# Substitutions in a nanobody against IscA

The starting design is a 122-residue nanobody (VHH) modelled against IscA, an Fe-S cluster assembly iron-binding protein from *Rhodothermus*. All structures and binding outcomes described here are computed predictions, not laboratory measurements.

Target sequence: MKLRLTERDLRLRLEADDLEMLRQTGRVELATPFDAQTAFTCTLRIDAQTAVPVAHLDGSRLTVLLPTDEARQWLDSDQIGIEARQSAGPNRTLKLLIEKDIGCRHKPQARPSDATVEH

Starting nanobody: EVQLVESGGGVVQPGRSLRLSCAASGFTFSDSGMHWVRQAPGKGLEWIGNIYVYGSANYNPSLKSLVTISRDDSTNTLYLQMNSLRAEDTAIYYCARVAYDPETKRYWLDYWGKGTLVTVSS

A model of the two together, with the target as the first chain:
Amino acid sequence: MKLRLTERDLRLRLEADDLEMLRQTGRVELATPFDAQTAFTCTLRIDAQTAVPVAHLDGSRLTVLLPTDEARQWLDSDQIGIEARQSAGPNRTLKLLIEKDIGCRHKPQARPSDATVEH
Amino acid sequence: EVQLVESGGGVVQPGRSLRLSCAASGFTFSDSGMHWVRQAPGKGLEWIGNIYVYGSANYNPSLKSLVTISRDDSTNTLYLQMNSLRAEDTAIYYCARVAYDPETKRYWLDYWGKGTLVTVSS
């Protein structure tokens, strides 16, 4: 999973393996270690309680929540992404973009991982 | 402790229907995708299908018209409905939980039940 973070935008891009992880477990995480004790983490999670896509930051943990129904519609279709907005202060808006990493017709698809069970 | 317990197996006549249950405990069931897998006597494992955390299911194409997978997150229970059972459906049926390793981008089935035997006999 790739994260781009600017002062106005939070963008997540998911490759085929990330999408499969999200379908199978309801979450995808990236972690960037900074030293032996600390890491920045970003978790994309399907959530039954949230009404809208939302991001929150708690220390070094970034969490992005997707409503279950919206995630289903996105994951089960050709829809490229989910777009949402949240307040980031009185005159500030954070734009959320959660997107499939769709390459051109020549880009190889991510190969299935070595699963322990045949499909 | 993670536990998966299959039930509902037994001897059934050809053409009948059977519903298997998988009771889950020791983990957050609603956060895990689940699979059904079977093993016929003297054969390898055969994937039946899976169900995602959001309730959509996928099936082995050879079984698609005969099986339905569902989940009830309020009771931590996974189900397999089987219809028009045939002698070749005689197998041990397992439910299994998905695990994912984000470093290798691999998923596997990390916890399996002990299975429930279904025997289709005329």

Residues are numbered sequentially along each chain, without an antibody numbering scheme. The nanobody sits at the end of a target helix, where the backbones of its Gly33 and Val53 form hydrogen bonds to the backbones of target Gln24 and Arg23, respectively. In CDR2, Tyr52 lies against the same two target residues, while Tyr54 and Ser56 reach a second helix around target Asp76. CDR3 meets target Asp17, Met21 and Gln24, along with Ser113 and Val117 in the target's C-terminal tail.

## Tyr107Leu

In the starting design, Tyr107 of CDR3 makes a backbone hydrogen bond with target Ser113. With leucine here, the variant ranks far higher and becomes the current lead.

Leu107 nestles against target Glu20, Met21 and Gln24, while binder Lys105 loses its contact with target Asp17. The compact, nonpolar leucine probably suits the surface formed by the methionine and the methylene groups of its polar neighbours.

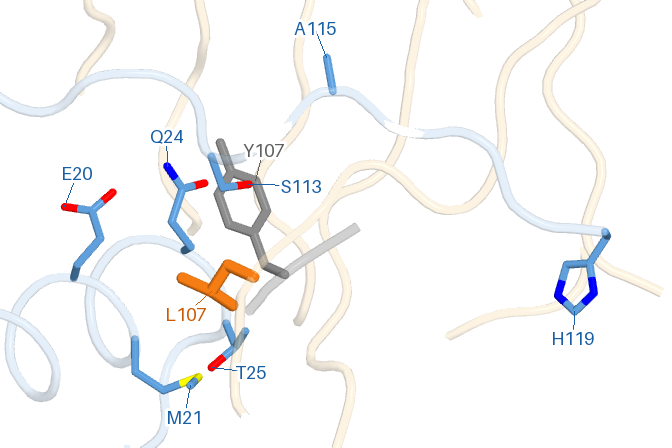
Tyr107Leu, with the old side chain in gray, the new one in orange and target residues including Glu20, Met21, Gln24 and Ser113 in blue. The close-ups each come from a single predicted structure, whose polar contacts are dashed; the description keeps to bonds found in a majority of the models.

## Ser32His

Ser32, in CDR1, only grazes target Gln24. Substituting histidine gives a better predicted binder, and the change is carried forward.

His32 has the same marginal contact, so the contacts do not explain the gain. An effect on the loop that holds neighbouring Gly33 is one possibility.

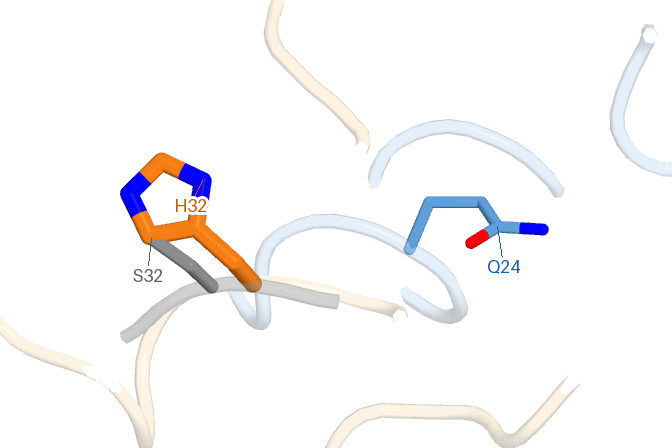
Ser32His beside target Gln24.

## Pro102Leu

Leucine replaces Pro102, a CDR3 residue with no consistent target contact. The variant ranks lower than the current lead, so proline stays.

Leu102 does not engage the target either. Proline restricts the backbone, and its removal may leave the loop less well organised.

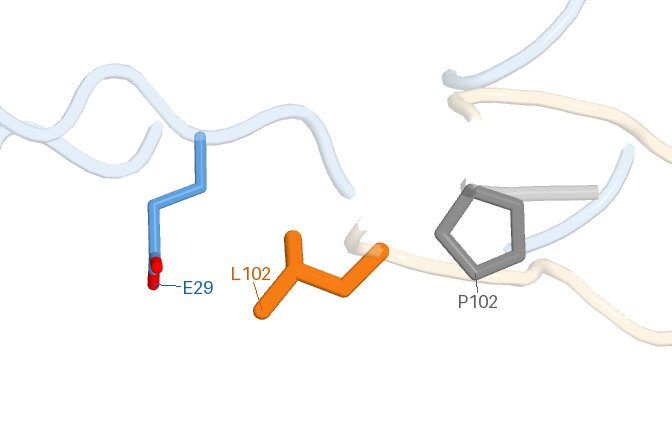
Pro102Leu, shown with target Glu29.

## His32Asn

The current lead's His32, at the edge of target Gln24, is changed to asparagine. This variant comes out behind in the prediction, and histidine is kept.

Asn32 also just brushes Gln24, but the nanobody shifts on the target. Histidine outranks both smaller polar residues tried here, so its ring may help shape CDR1, although no target contact shows this.

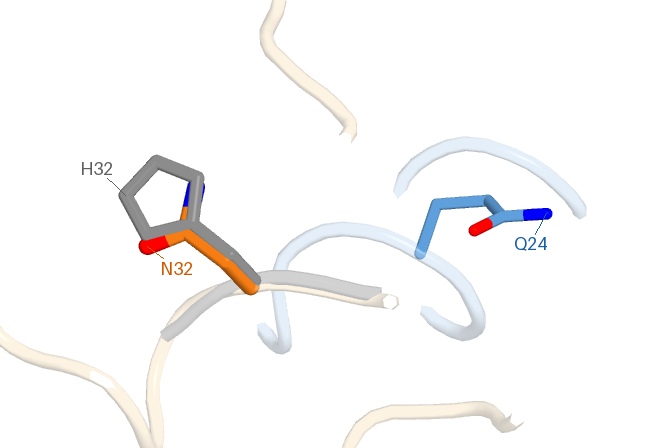
His32Asn beside target Gln24.

## Asn50Lys

Asn50 of CDR2 makes only glancing contact with target Gln24. The lysine variant is predicted to bind worse and is set aside.

Lys50 forms a salt bridge with target Glu20, and the binding orientation changes. Accommodating a long, charged side chain may cost more than the ion pair returns, since both charges must give up some surrounding water.

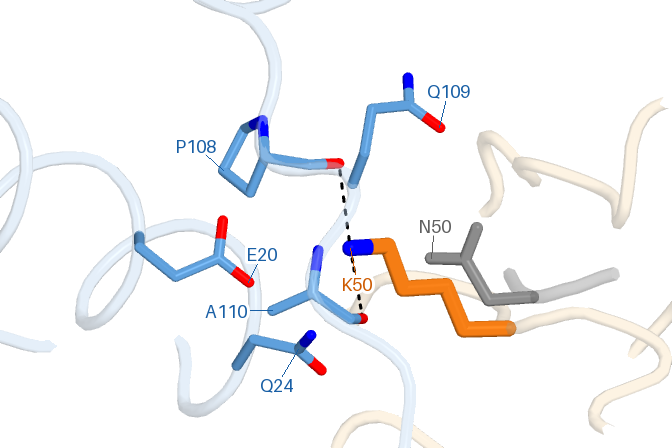
Asn50Lys with target Glu20, Gln24 and Pro108 through Ala110.

## Leu109Trp

Leu109 of CDR3 touches target Val117 in the starting design but has no persistent partner in the current lead. Tryptophan here ranks far worse, and leucine remains.

Trp109 merely skims target Ala115 and Val117. The large indole gains little packing and may disturb CDR3, though the contacts alone do not account for so large a drop.

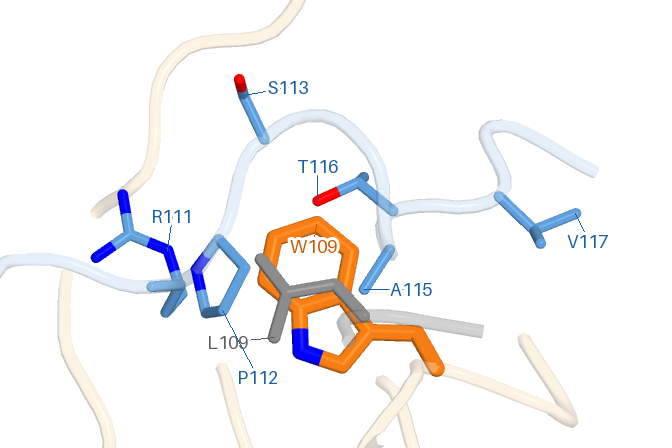
Leu109Trp with target tail residues including Ala115 and Val117.

## Ser56Tyr

Ser56, in CDR2, hydrogen-bonds to target Asp76. Changing it to tyrosine produces a much poorer predicted binder, leaving the current lead in place.

Tyr56 rests against Asp76 without the hydrogen bond. The nanobody moves, and its framework Trp112 picks up contact with target Val117. Both serine and tyrosine carry a hydroxyl, but tyrosine probably holds it too far out to serve the same purpose.

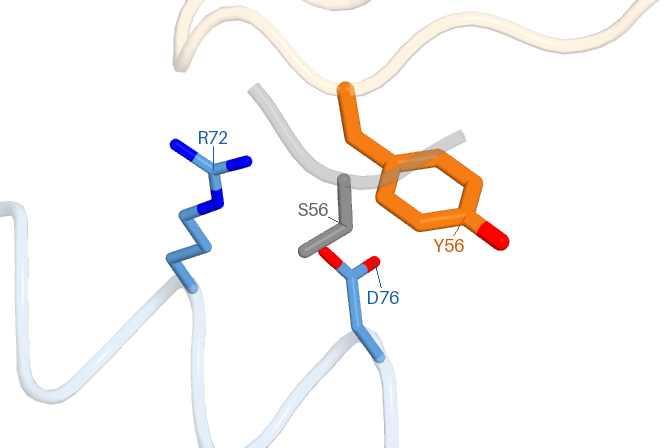
Ser56Tyr with target Arg72 and Asp76.

## Tyr52His

Histidine takes the place of CDR2 Tyr52, which lies against target Arg23 and Gln24. The variant falls far behind in the prediction and is dropped.

His52 retains the Arg23 contact but loses Gln24, and the nanobody settles differently. The smaller, more polar ring seems unable to span both residues at the helix end.

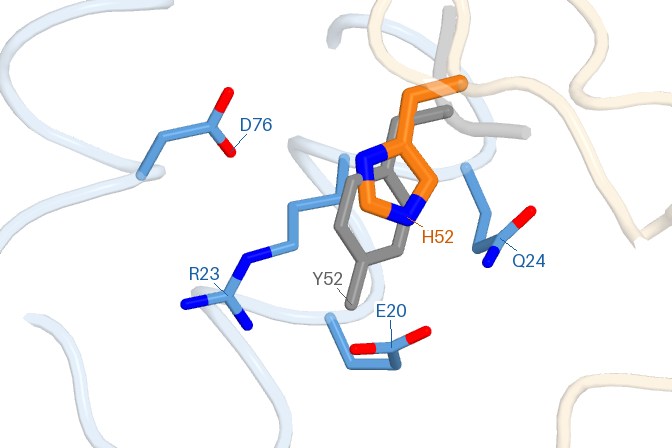
Tyr52His with target Glu20, Arg23, Gln24 and Asp76.

## Tyr54Gln

Tyr54 of CDR2 fits among target Arg23, Arg72, Leu75 and Asp76, and hydrogen-bonds to the last of these. With glutamine instead, the design ranks far lower, so tyrosine is retained.

The prediction cannot place this variant reliably, so no new contacts can be assigned. Glutamine can form hydrogen bonds but lacks a broad aromatic face, and losing that packing surface is a likely cause.

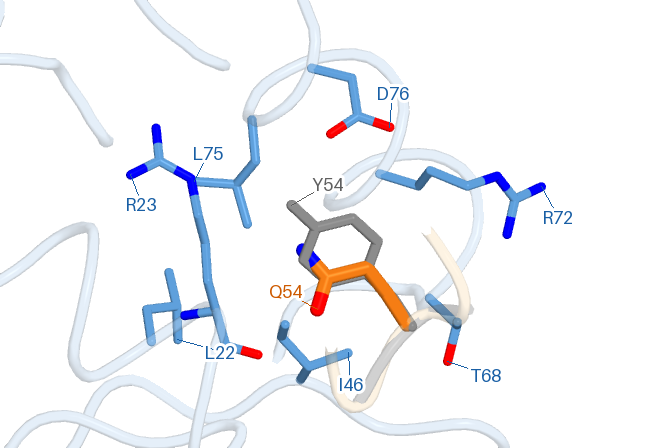
Tyr54Gln, superimposed on the current lead's pose, with target residues including Arg23, Arg72, Leu75 and Asp76.

## Trp108Tyr

Trp108, a CDR3 residue without a stable target contact, is exchanged for tyrosine. The two designs rank about equally, and the current lead is unchanged.

Tyr108 likewise finds no lasting partner, although the nanobody's placement shifts. Either aromatic residue appears acceptable here.

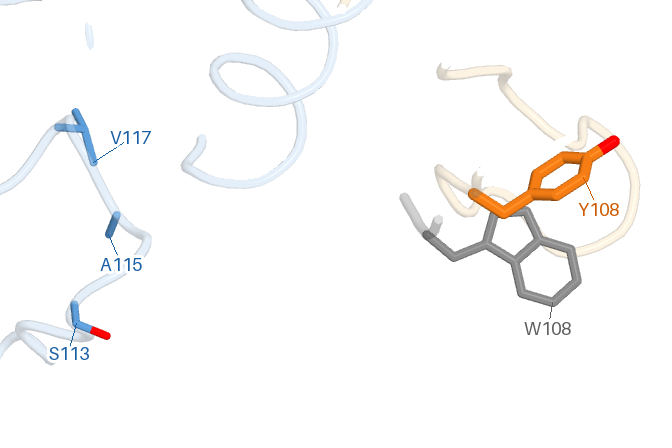
Trp108Tyr with target Ser113, Ala115 and Val117.

## Leu107Phe

Binder Leu107 covers target Glu20, Met21 and Gln24. A phenylalanine variant is predicted to bind about as well, and leucine stays.

Phe107 covers the same residues, while binder Tyr54 loses its packing against target Asp76. Since phenylalanine is tolerated, ring size alone is unlikely to explain the original tyrosine's poor showing. Its hydroxyl may be what suits this patch badly.

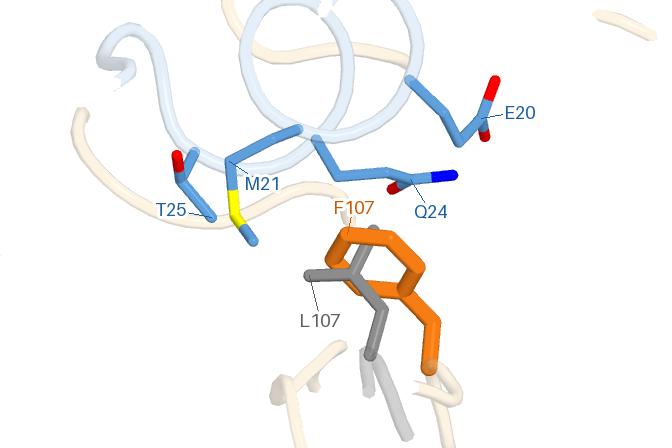
Leu107Phe with target Glu20, Met21, Gln24 and Thr25.

## Tyr54Leu

Leucine is substituted for binder Tyr54, whose partners are target Arg23, Arg72, Leu75 and Asp76. The variant ranks worse and is not kept.

Leu54 contacts target Ile46, Ala71 and Arg72, with a backbone hydrogen bond to Arg72. Elsewhere, binder Trp47 reaches target Arg111, and binder Tyr52 gains packing and a hydrogen bond with target Glu20. These additions apparently fail to replace what tyrosine supplies. Together with the glutamine result, this suggests that nonpolar bulk does part of the job, while a ring bearing a hydroxyl does more.

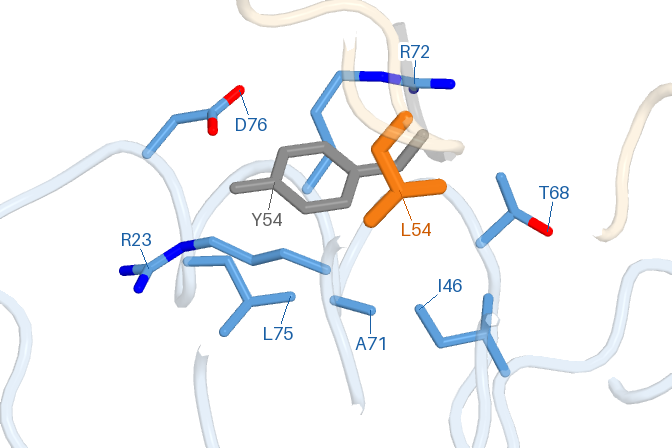
Tyr54Leu with target residues including Arg23, Ile46, Ala71, Arg72 and Asp76.

## Tyr100Gly

Tyr100 of CDR3 leans on target Met21, and glycine removes its side chain altogether. The variant comes out ahead in the prediction and becomes the current lead.

Gly100 only lightly touches target Met21 and Thr25. The nanobody repositions, however, and its Lys105 now lies against target Asp17 and Met21 and forms a salt bridge with Asp18. Less bulk or greater backbone freedom may let CDR3 settle along the acidic start of the helix.

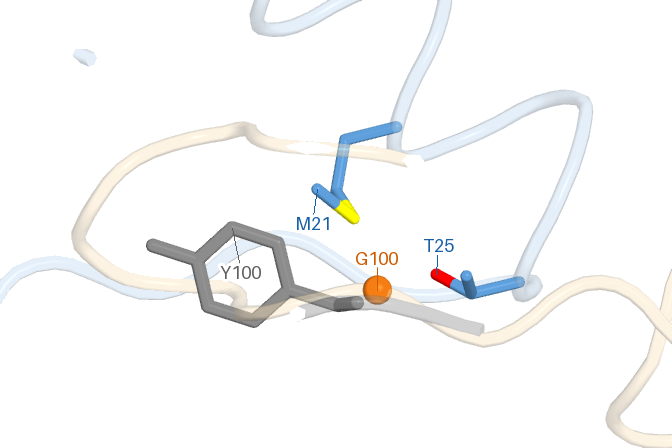
Tyr100Gly with target Met21 and Thr25.

## Val98Gln

Val98, near the base of CDR3, sits against target Gln24. Glutamine makes the design a poorer predicted binder, so valine is kept.

Gln98 still touches Gln24 but adds no hydrogen bond to the target. A flexible polar side chain may fit this space less well than a short, branched one.

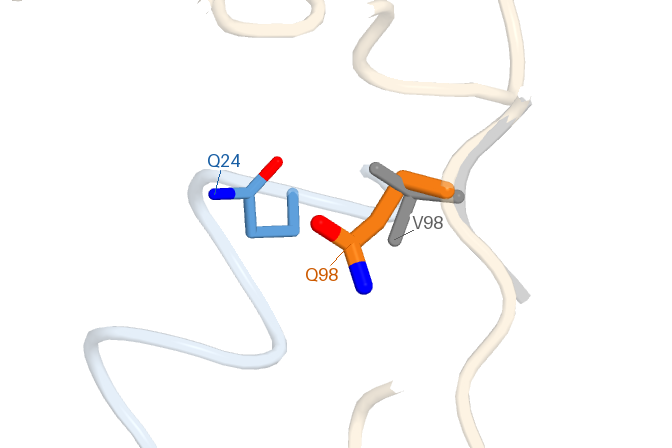
Val98Gln beside target Gln24.

## Glu103Tyr

Glu103 of CDR3 lies near target Glu29, bringing like charges together. Replacing it with tyrosine leaves the ranking essentially level, and the current lead stands.

Tyr103 removes the charge pairing and contacts target Ala31. Neither change seems to matter much, perhaps because water already screens the two carboxylates.

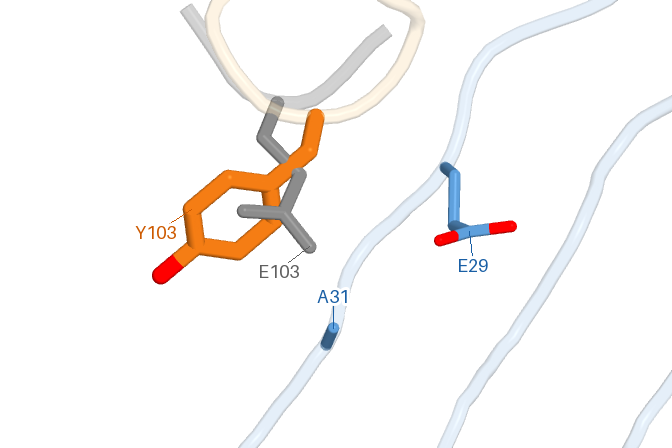
Glu103Tyr with target Glu29 and Ala31.

## Ser32His/Tyr100Gly/Tyr107Leu

The best design overall carries Ser32His/Tyr100Gly/Tyr107Leu. It ranks far higher than the starting design, and its interface is predicted with confidence.

Final nanobody: EVQLVESGGGVVQPGRSLRLSCAASGFTFSDHGMHWVRQAPGKGLEWIGNIYVYGSANYNPSLKSLVTISRDDSTNTLYLQMNSLRAEDTAIYYCARVAGDPETKRLWLDYWGKGTLVTVSS

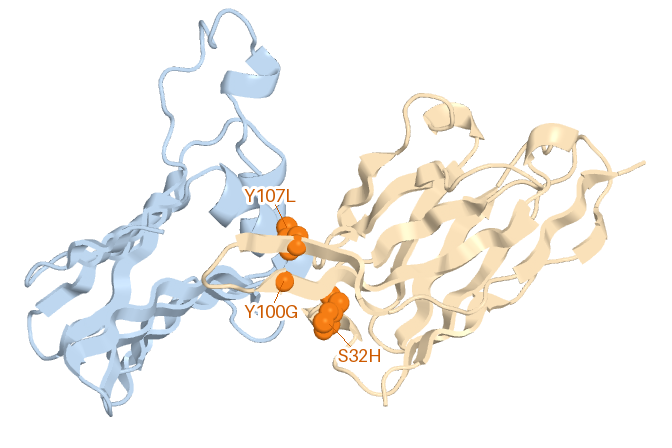
The whole final complex, with the target in pale blue, the binder in pale orange and the Ser32His/Tyr100Gly/Tyr107Leu positions as orange spheres.

## What this target wants from a binder

The predictions favor a binder that grips the helix end at target Arg23 and Gln24 through backbone hydrogen bonds from Gly33 and Val53. CDR2 supplies key side chains: Tyr52 spans that helix end, Tyr54 links it to the second helix, and the short Ser56 joins Tyr54 in hydrogen-bonding to target Asp76. Every substitution tried at these three binder positions ranks lower.

In CDR3, the predictions favor leucine or phenylalanine at 107 against target Glu20, Met21 and Gln24, and a compact valine at 98. They prefer glycine to tyrosine at 100, where it accompanies a salt bridge from binder Lys105 to target Asp18. Binder His32 and Pro102 are preferred despite little direct contact, while positions 103 and 108 tolerate tyrosine.

The binder substitutions to avoid include tyrosine at 56 or 107, tryptophan at 109, lysine at 50, histidine at 52 and glutamine at 54 or 98. A new contact, even a salt bridge, does not by itself make a better predicted binder.